The target was replication protein P from Pasteurellaceae, possibly a single domain of it. Its binding site was a mostly helical surface with both nonpolar and charged side chains, and the binder was a 67-residue miniprotein. Nothing was tested in the lab, so all structures and binding effects here are computed predictions.

Target sequence: MGAVTNPSHVVPKRSEALSQNADAFINWLFEELAGTFPAWKSAFDSQQSITTTKRIWFEALSENKIKRSEISQGLREARKSTNPFLPSVGQFIAWCKVIDYETLGLPSLEQLLKRLNHFAFFGLEEADKFSFKNDAEYWLITDLYRRERRYLWQESTLRSQAEQALLKMAKRIQAGENIPERAKAIEKPKEYIPAHPLVEAELRKRRSMKQEGWNG

Starting binder: MTKEEKKEVKKEVKEELKEAKKELKEAGKLDKFKMPELGFVLLQSFDIIDDELVDELFDIADEVIKE

Here is the predicted structure of the unmutated complex.
Amino acid sequence: MGAVTNPSHVVPKRSEALSQNADAFINWLFEELAGTFPAWKSAFDSQQSITTTKRIWFEALSENKIKRSEISQGLREARKSTNPFLPSVGQFIAWCKVIDYETLGLPSLEQLLKRLNHFAFFGLEEADKFSFKNDAEYWLITDLYRRERRYLWQESTLRSQAEQALLKMAKRIQAGENIPERAKAIEKPKEYIPAHPLVEAELRKRRSMKQEGWNG
Amino acid sequence: MTKEEKKEVKKEVKEELKEAKKELKEAGKLDKFKMPELGFVLLQSFDIIDDELVDELFDIADEVIKE
């Protein structure tokens, strides 16, 4: 390589560099989609219509602030589709928003409902005997159990509330919130089971004697 | 990522967007509609897996656009 003359003072503007990166991003995404959907070209009668669609997709993804992690999730969901045709951008965005509960340490809705049903044989007073899979499951099950009993939910309401609770927990985990340890949350007294009144009276009497010494 | 690393990324993103906005303004092409797109692609170009940080970076981009 001979002497390289300094390309005199030409430094790519940042706006131009970002625009080139935008083109690279959307071209990359459409290559991934083309590999996933073998009939993708059926929607297009010209290169101009492909170019227009890329612009519309870019604008939509930008307006919805789709994260890089969400693009990856959308592509994973796209690979599950049995439709050989290119999806709408709205469909792809919906796939980007699919939450993979397993990767967050959360159960599926059906697993949660099954586990909640099993927990009902124990109840809150025997919660310490139920083998929760993790702290998130503990909070999901115990909160749903309390609310179901308090409001006397029918099965359809329970299912809807469980789905909402899962989604809320998933969003909290994705936002980096710490899930409280179950040991600290159980500090509250068990569902009340007072000692028999005679036993309580005797215990109070014995505590008084110890505090004040022997005065019988 | 450490708190110091996150702070450095936020500073870099803010500076990149401010410079891009300045370039568009000087060319007489400032269009607030275009800044969301530039912020979006900038954040795609960073290999950031921390979703909370990405949310904070989108907030920073909104602030730069609002100015």

## Step 1: Asp51Met

The Asp51Met variant was predicted to bind far less tightly than the starting design. Binder loop residue Asp51 had rested against target Lys67 and hydrogen-bonded to Ser69. The variant could not be placed reliably, but methionine lacks the carboxylate that probably suited those polar neighbours.

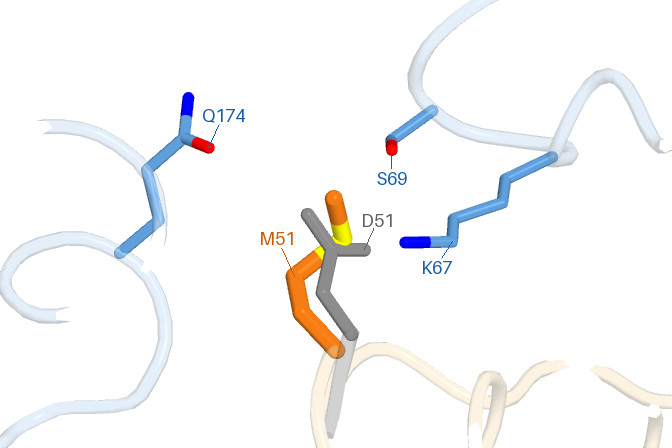
Asp51Met near target Lys67, Ser69 and Gln174, with the old side chain gray, the new one orange and target residues blue. The close-ups each come from a single predicted structure, whose polar contacts are dashed; the text follows the consensus of the predictions, so the two can differ.

## Step 2: Phe40Trp

Following Phe40Trp, modelled binding was much weaker. Phe40, in binder helix 2, had nestled among target Phe25, Phe58, Leu61, Ser62 and Ile66. No dependable pose emerged with tryptophan, whose larger ring may not have fitted this mostly hydrophobic pocket.

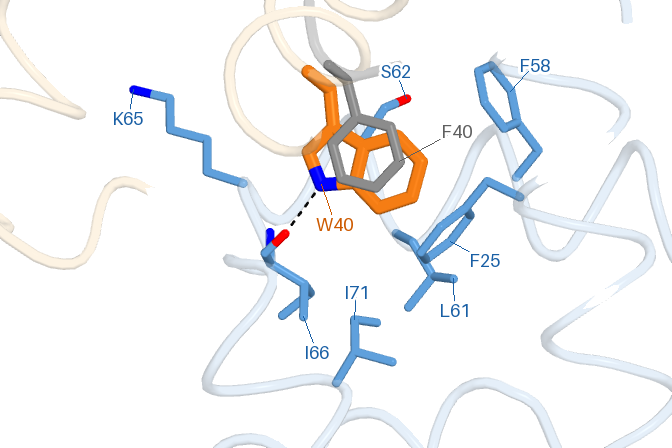
Phe40Trp among target Phe25, Phe58, Leu61, Ser62 and Ile66.

## Step 3: Phe58His

With Phe58His, the starting design was expected to remain the better binder by far. The binder's Phe58, in helix 3, had lain against target Lys65. The variant's placement was uncertain; smaller, more polar histidine may have covered the lysine's hydrocarbon stem poorly.

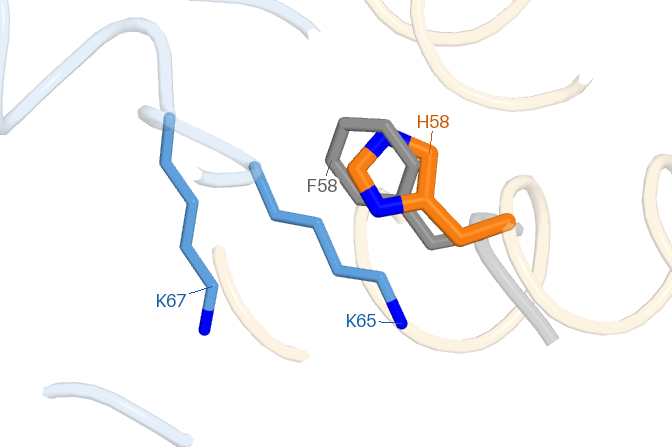
Phe58His beside target Lys65 and Lys67.

## Step 4: Glu52Ser

The Glu52Ser complex was predicted to be less tight than the starting one. Glu52, in binder helix 3, had only grazed target Ala175, and the variant had no trustworthy pose. So faint a contact did not explain the loss.

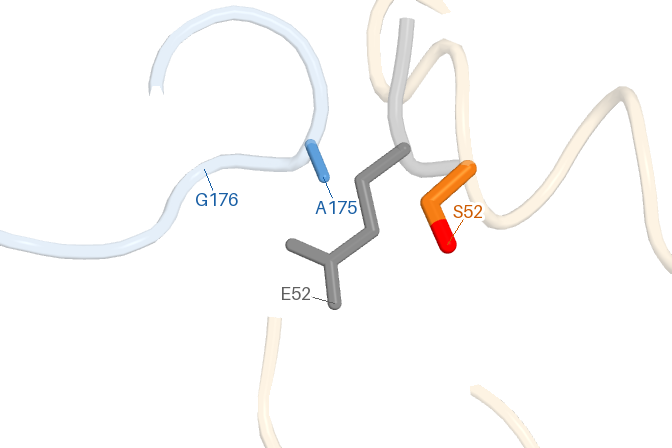
Glu52Ser near target Ala175 and Gly176.

## Step 5: Leu24Phe

After Leu24Phe, computed binding fell sharply. Leu24, in binder helix 1, had sat against target Ser15. The variant could not be positioned with confidence, perhaps because a rigid ring was awkward so close to the target helix.

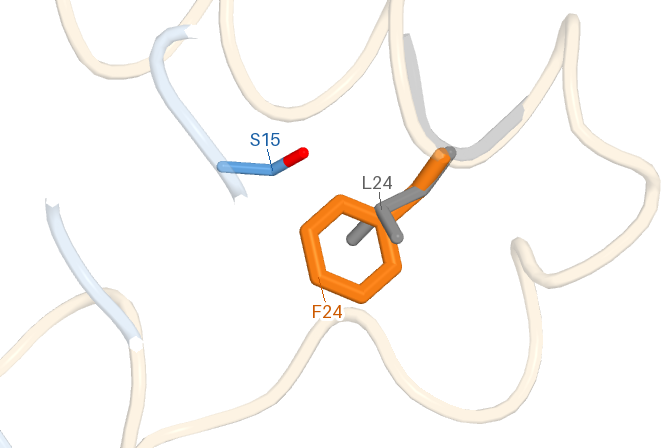
Leu24Phe near target Ser15, with the variant laid onto the earlier pose.

## Step 6: Phe33Lys

Phe33Lys was predicted to outperform the starting design by a wide margin, and became the current lead. Neither residue at this binder helix 2 position held a steady target contact, and binder Phe46 lost its backbone hydrogen bond to target Arg68, so contacts did not explain the gain. Lysine may have complemented the acidic target surface nearby.

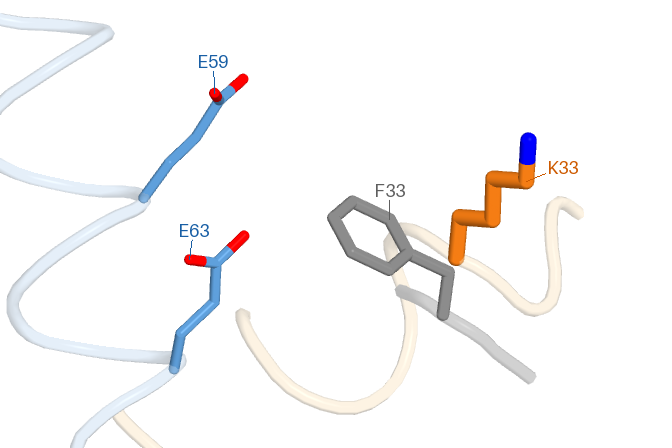
Phe33Lys near target Glu59 and Glu63.

## Step 7: Gln44Asn

The Gln44Asn variant was modelled as binding far less tightly than the current lead. Gln44, in binder helix 2, had packed against target Phe25 and Arg68 while hydrogen-bonding to Ile66 and Arg68. Asparagine still bonded to both but lost the packing, although binder Val41 gained contact with target Phe58. Glutamine's extra methylene probably helped fill the space.

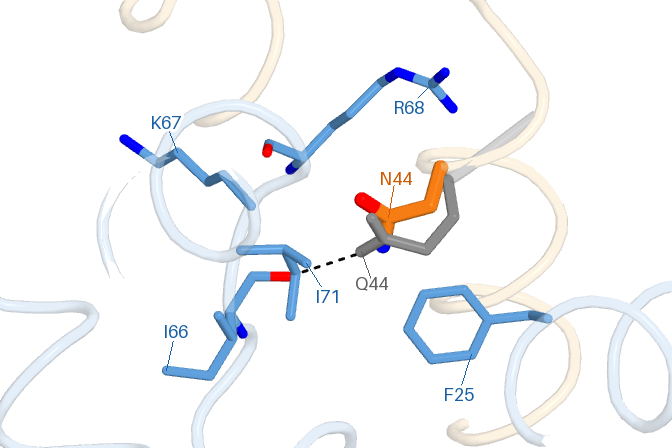
Gln44Asn beside target Phe25, Ile66 and Arg68.

## Step 8: Asp51Glu

Following Asp51Glu, predicted binding was weaker. Glutamate preserved the binder loop's hydrogen bond to target Ser69, added a salt bridge and hydrogen bond to Lys67, and both touched and hydrogen-bonded to Gln174. More contacts thus accompanied a poorer result. With methionine also unfavourable, the loop may have needed aspartate's short side chain.

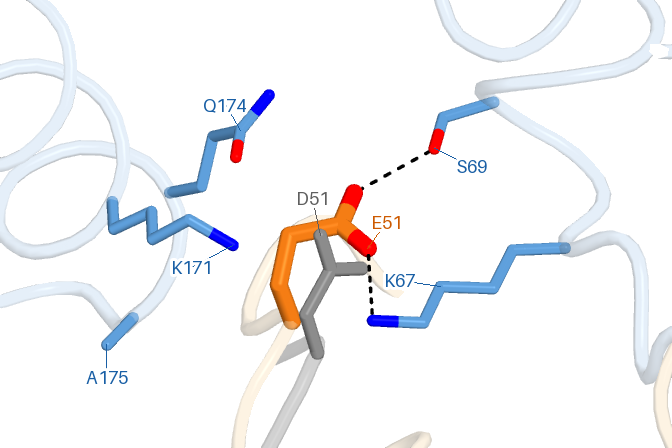
Asp51Glu near target Lys67, Ser69 and Gln174.

## Step 9: Glu37Asn

Glu37Asn was expected to roughly match the current lead, and was not kept. Glu37, in binder helix 2, had formed a salt bridge with target Arg55 but sat near the like-charged Glu59. Asparagine still touched target Phe58 and hydrogen-bonded to Glu59 and Ser62. Those bonds and the relieved repulsion plausibly offset the lost salt bridge.

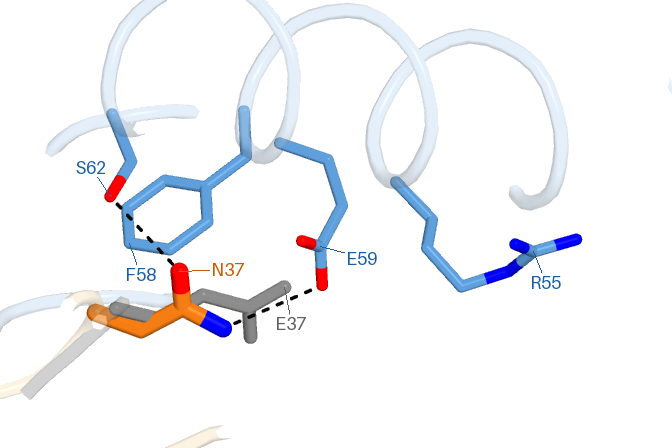
Glu37Asn among target Arg55, Phe58, Glu59 and Ser62.

## Step 10: Ala20Ser

The Ala20Ser complex was computed to be much less tight than that of the current lead. Ala20, in binder helix 1, had fitted against target Arg14 and Ser15, whereas serine merely brushed Arg14 and Leu18. A hydroxyl probably suited this close approach poorly, and serine also favours helices less than alanine does.

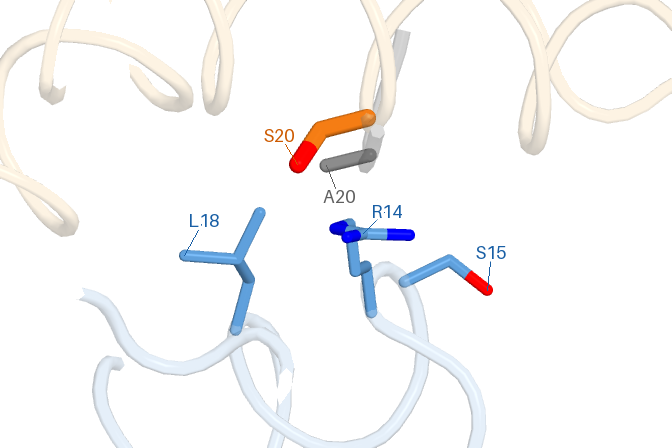
Ala20Ser near target Arg14, Ser15 and Leu18.

## Step 11: Phe40Thr

After Phe40Thr, predicted binding dropped steeply, and no reliable pose was found. Small, polar threonine presumably left much of the target pocket around Phe25, Phe58 and Leu61 empty. Together with the tryptophan result, this suggested a pocket sized for phenylalanine.

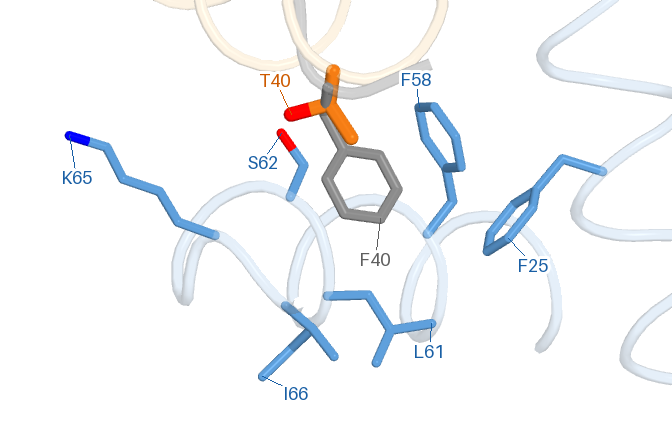
Phe40Thr among target Phe25, Phe58, Leu61 and Ile66, with the variant laid onto the earlier pose.

## Step 12: Ala20Tyr

Against Ala20Tyr, the current lead was predicted to remain much the better binder. Tyrosine contacted target Arg14 and Leu18 but left Ser15, and binder Glu23 lost a hydrogen bond to Ser15. New contacts from binder Val41 and Glu52, to target Phe58 and Ala175 respectively, did not compensate. As with serine, the close fit of a small nonpolar residue seemed to be missing.

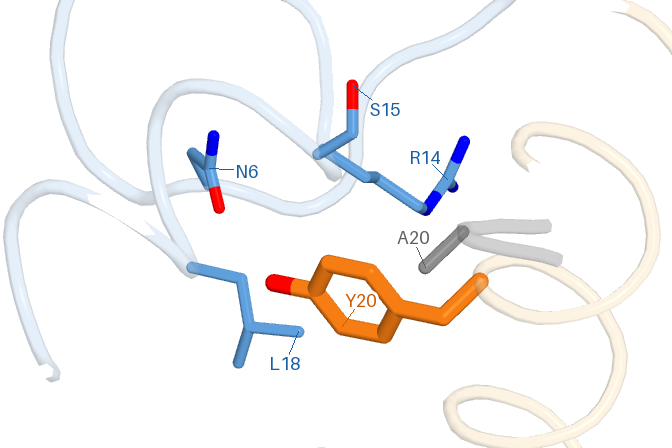
Ala20Tyr near target Arg14, Ser15 and Leu18.

## Step 13: Leu24Phe

Leu24Phe, now in the Lys33 background, gave a complex modelled as far less tight than that of the current lead. Phenylalanine touched target Ser15 as leucine had, but binder Ala20 lost contact with both Arg14 and Ser15. The ring may have propped helix 1 away from the target, which would also fit step 5.

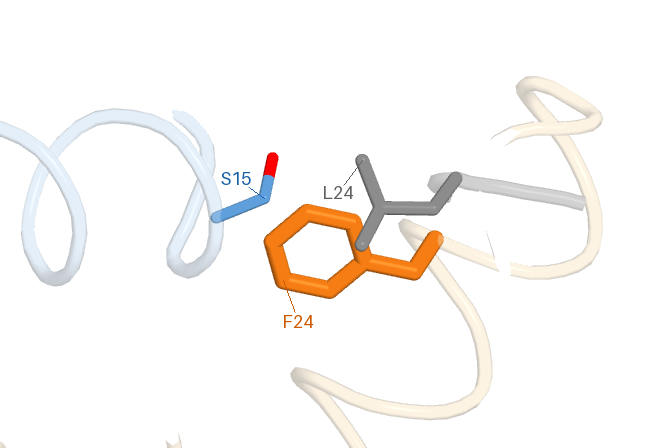
Leu24Phe beside target Ser15.

## Step 14: Phe58Met

Following Phe58Met, expected binding was much weaker, and the pose was uncertain. Methionine kept this binder position hydrophobic, yet fared badly, as histidine had. Target Lys65 may have needed the broad, flat, nonpolar face of phenylalanine to lie against.

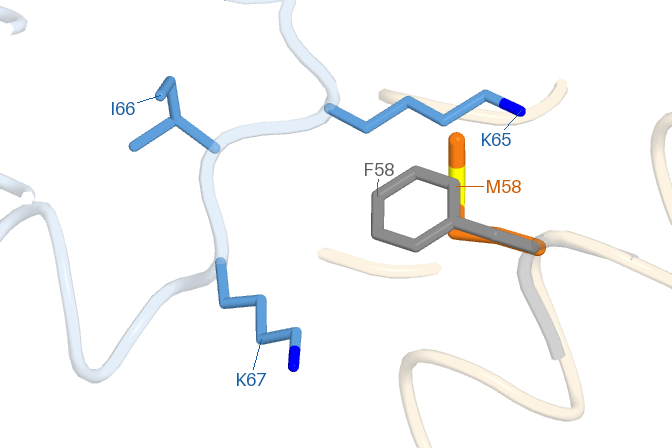
Phe58Met near target Lys65, Ile66 and Lys67, with the variant laid onto the earlier pose.

## Step 15: Glu16Asn

With Glu16Asn, the current lead was predicted to stay far ahead. The binder's Glu16, in helix 1, had lain along target Arg14 and formed a salt bridge with it. The variant had no dependable placement, but shorter, neutral asparagine could not supply that charge pairing, a likely reason for the loss.

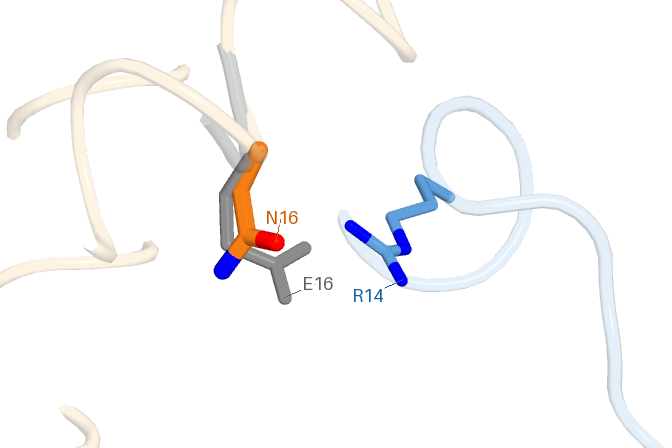
Glu16Asn near target Arg14, with the variant laid onto the earlier pose.

## Step 16: Pro36Gly

The Pro36Gly variant was predicted to bind more tightly and became the current lead, retaining Lys33. Both residues at this binder helix 2 position only skimmed target Ser62. Elsewhere, binder Leu38 gained contact with target Ser15, while binder Ala20 lost contact with Arg14. Removing proline's rigid ring may have let the helix settle differently.

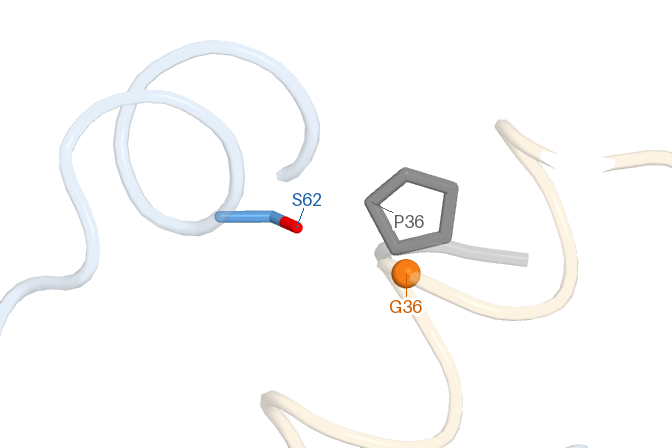
Pro36Gly near target Ser62.

## Step 17: Asp50Trp

After Asp50Trp, computed binding was far weaker. Binder loop residue Asp50 had lightly touched target Gln174 and Ala175, while tryptophan found no lasting partner. The pose shifted, separating binder Gln44 from target Phe25 and binder Asp51 from target Lys67. The bulky ring may have disturbed the loop and its neighbours.

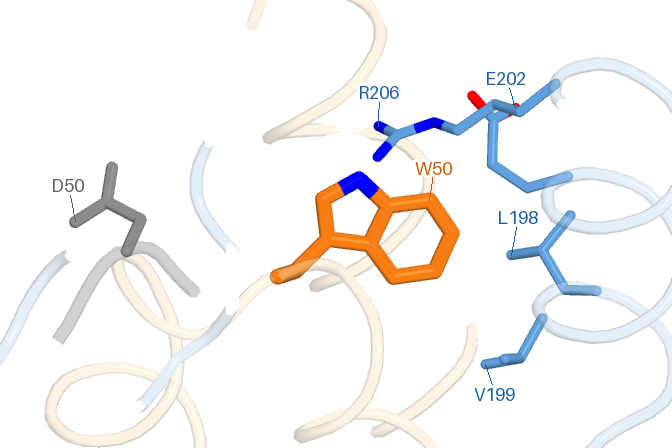
Asp50Trp with target Leu198, Val199, Glu202 and Arg206, and the old binder laid onto the new pose.

## What the predictions favour

The best design carried Phe33Lys + Pro36Gly and was predicted to bind far better than the start, with a confidently modelled interface. In that model, binder Lys33 formed a salt bridge with target Glu59, though it also lay near the like-charged Arg55.

Final binder: MTKEEKKEVKKEVKEELKEAKKELKEAGKLDKKKMGELGFVLLQSFDIIDDELVDELFDIADEVIKE

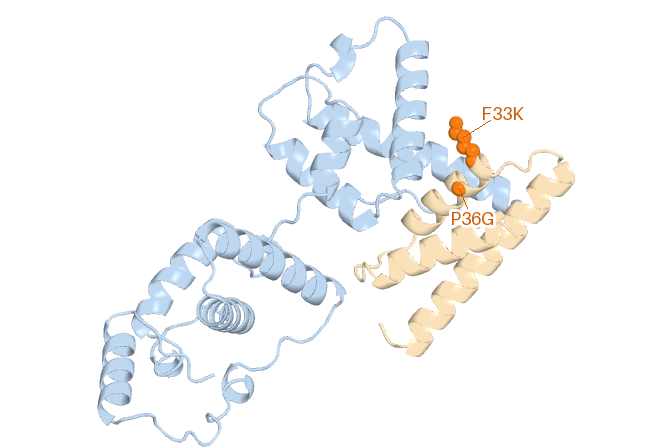
The final complex, with the target pale blue, the binder pale orange and side chains that differ from the start as orange spheres.

The predictions favoured a hydrophobic centre on binder helix 2: phenylalanine at 40 in the pocket lined by target Phe25, Phe58, Leu61 and Ile66, and glutamine at 44 reaching Phe25 and the Ile66 backbone. Binder Leu38, Val41 and Leu42 covered target Leu18, but were never varied. Lysine at 33 and glycine at 36 were preferred, while 37 accepted glutamate or asparagine.

On either side, binder helix 1 did best with glutamate at 16 for target Arg14, and alanine at 20 and leucine at 24 against Ser15. Target Lys65 and Lys67 were best met by binder Phe58 and Asp51, alongside salt bridges from the untested Asp62 and Asp55. The models argued against resizing Phe40, shortening Gln44, replacing binder Phe58 or the acids at 16, 51 and 52, and putting large rings at 20, 24 or 50.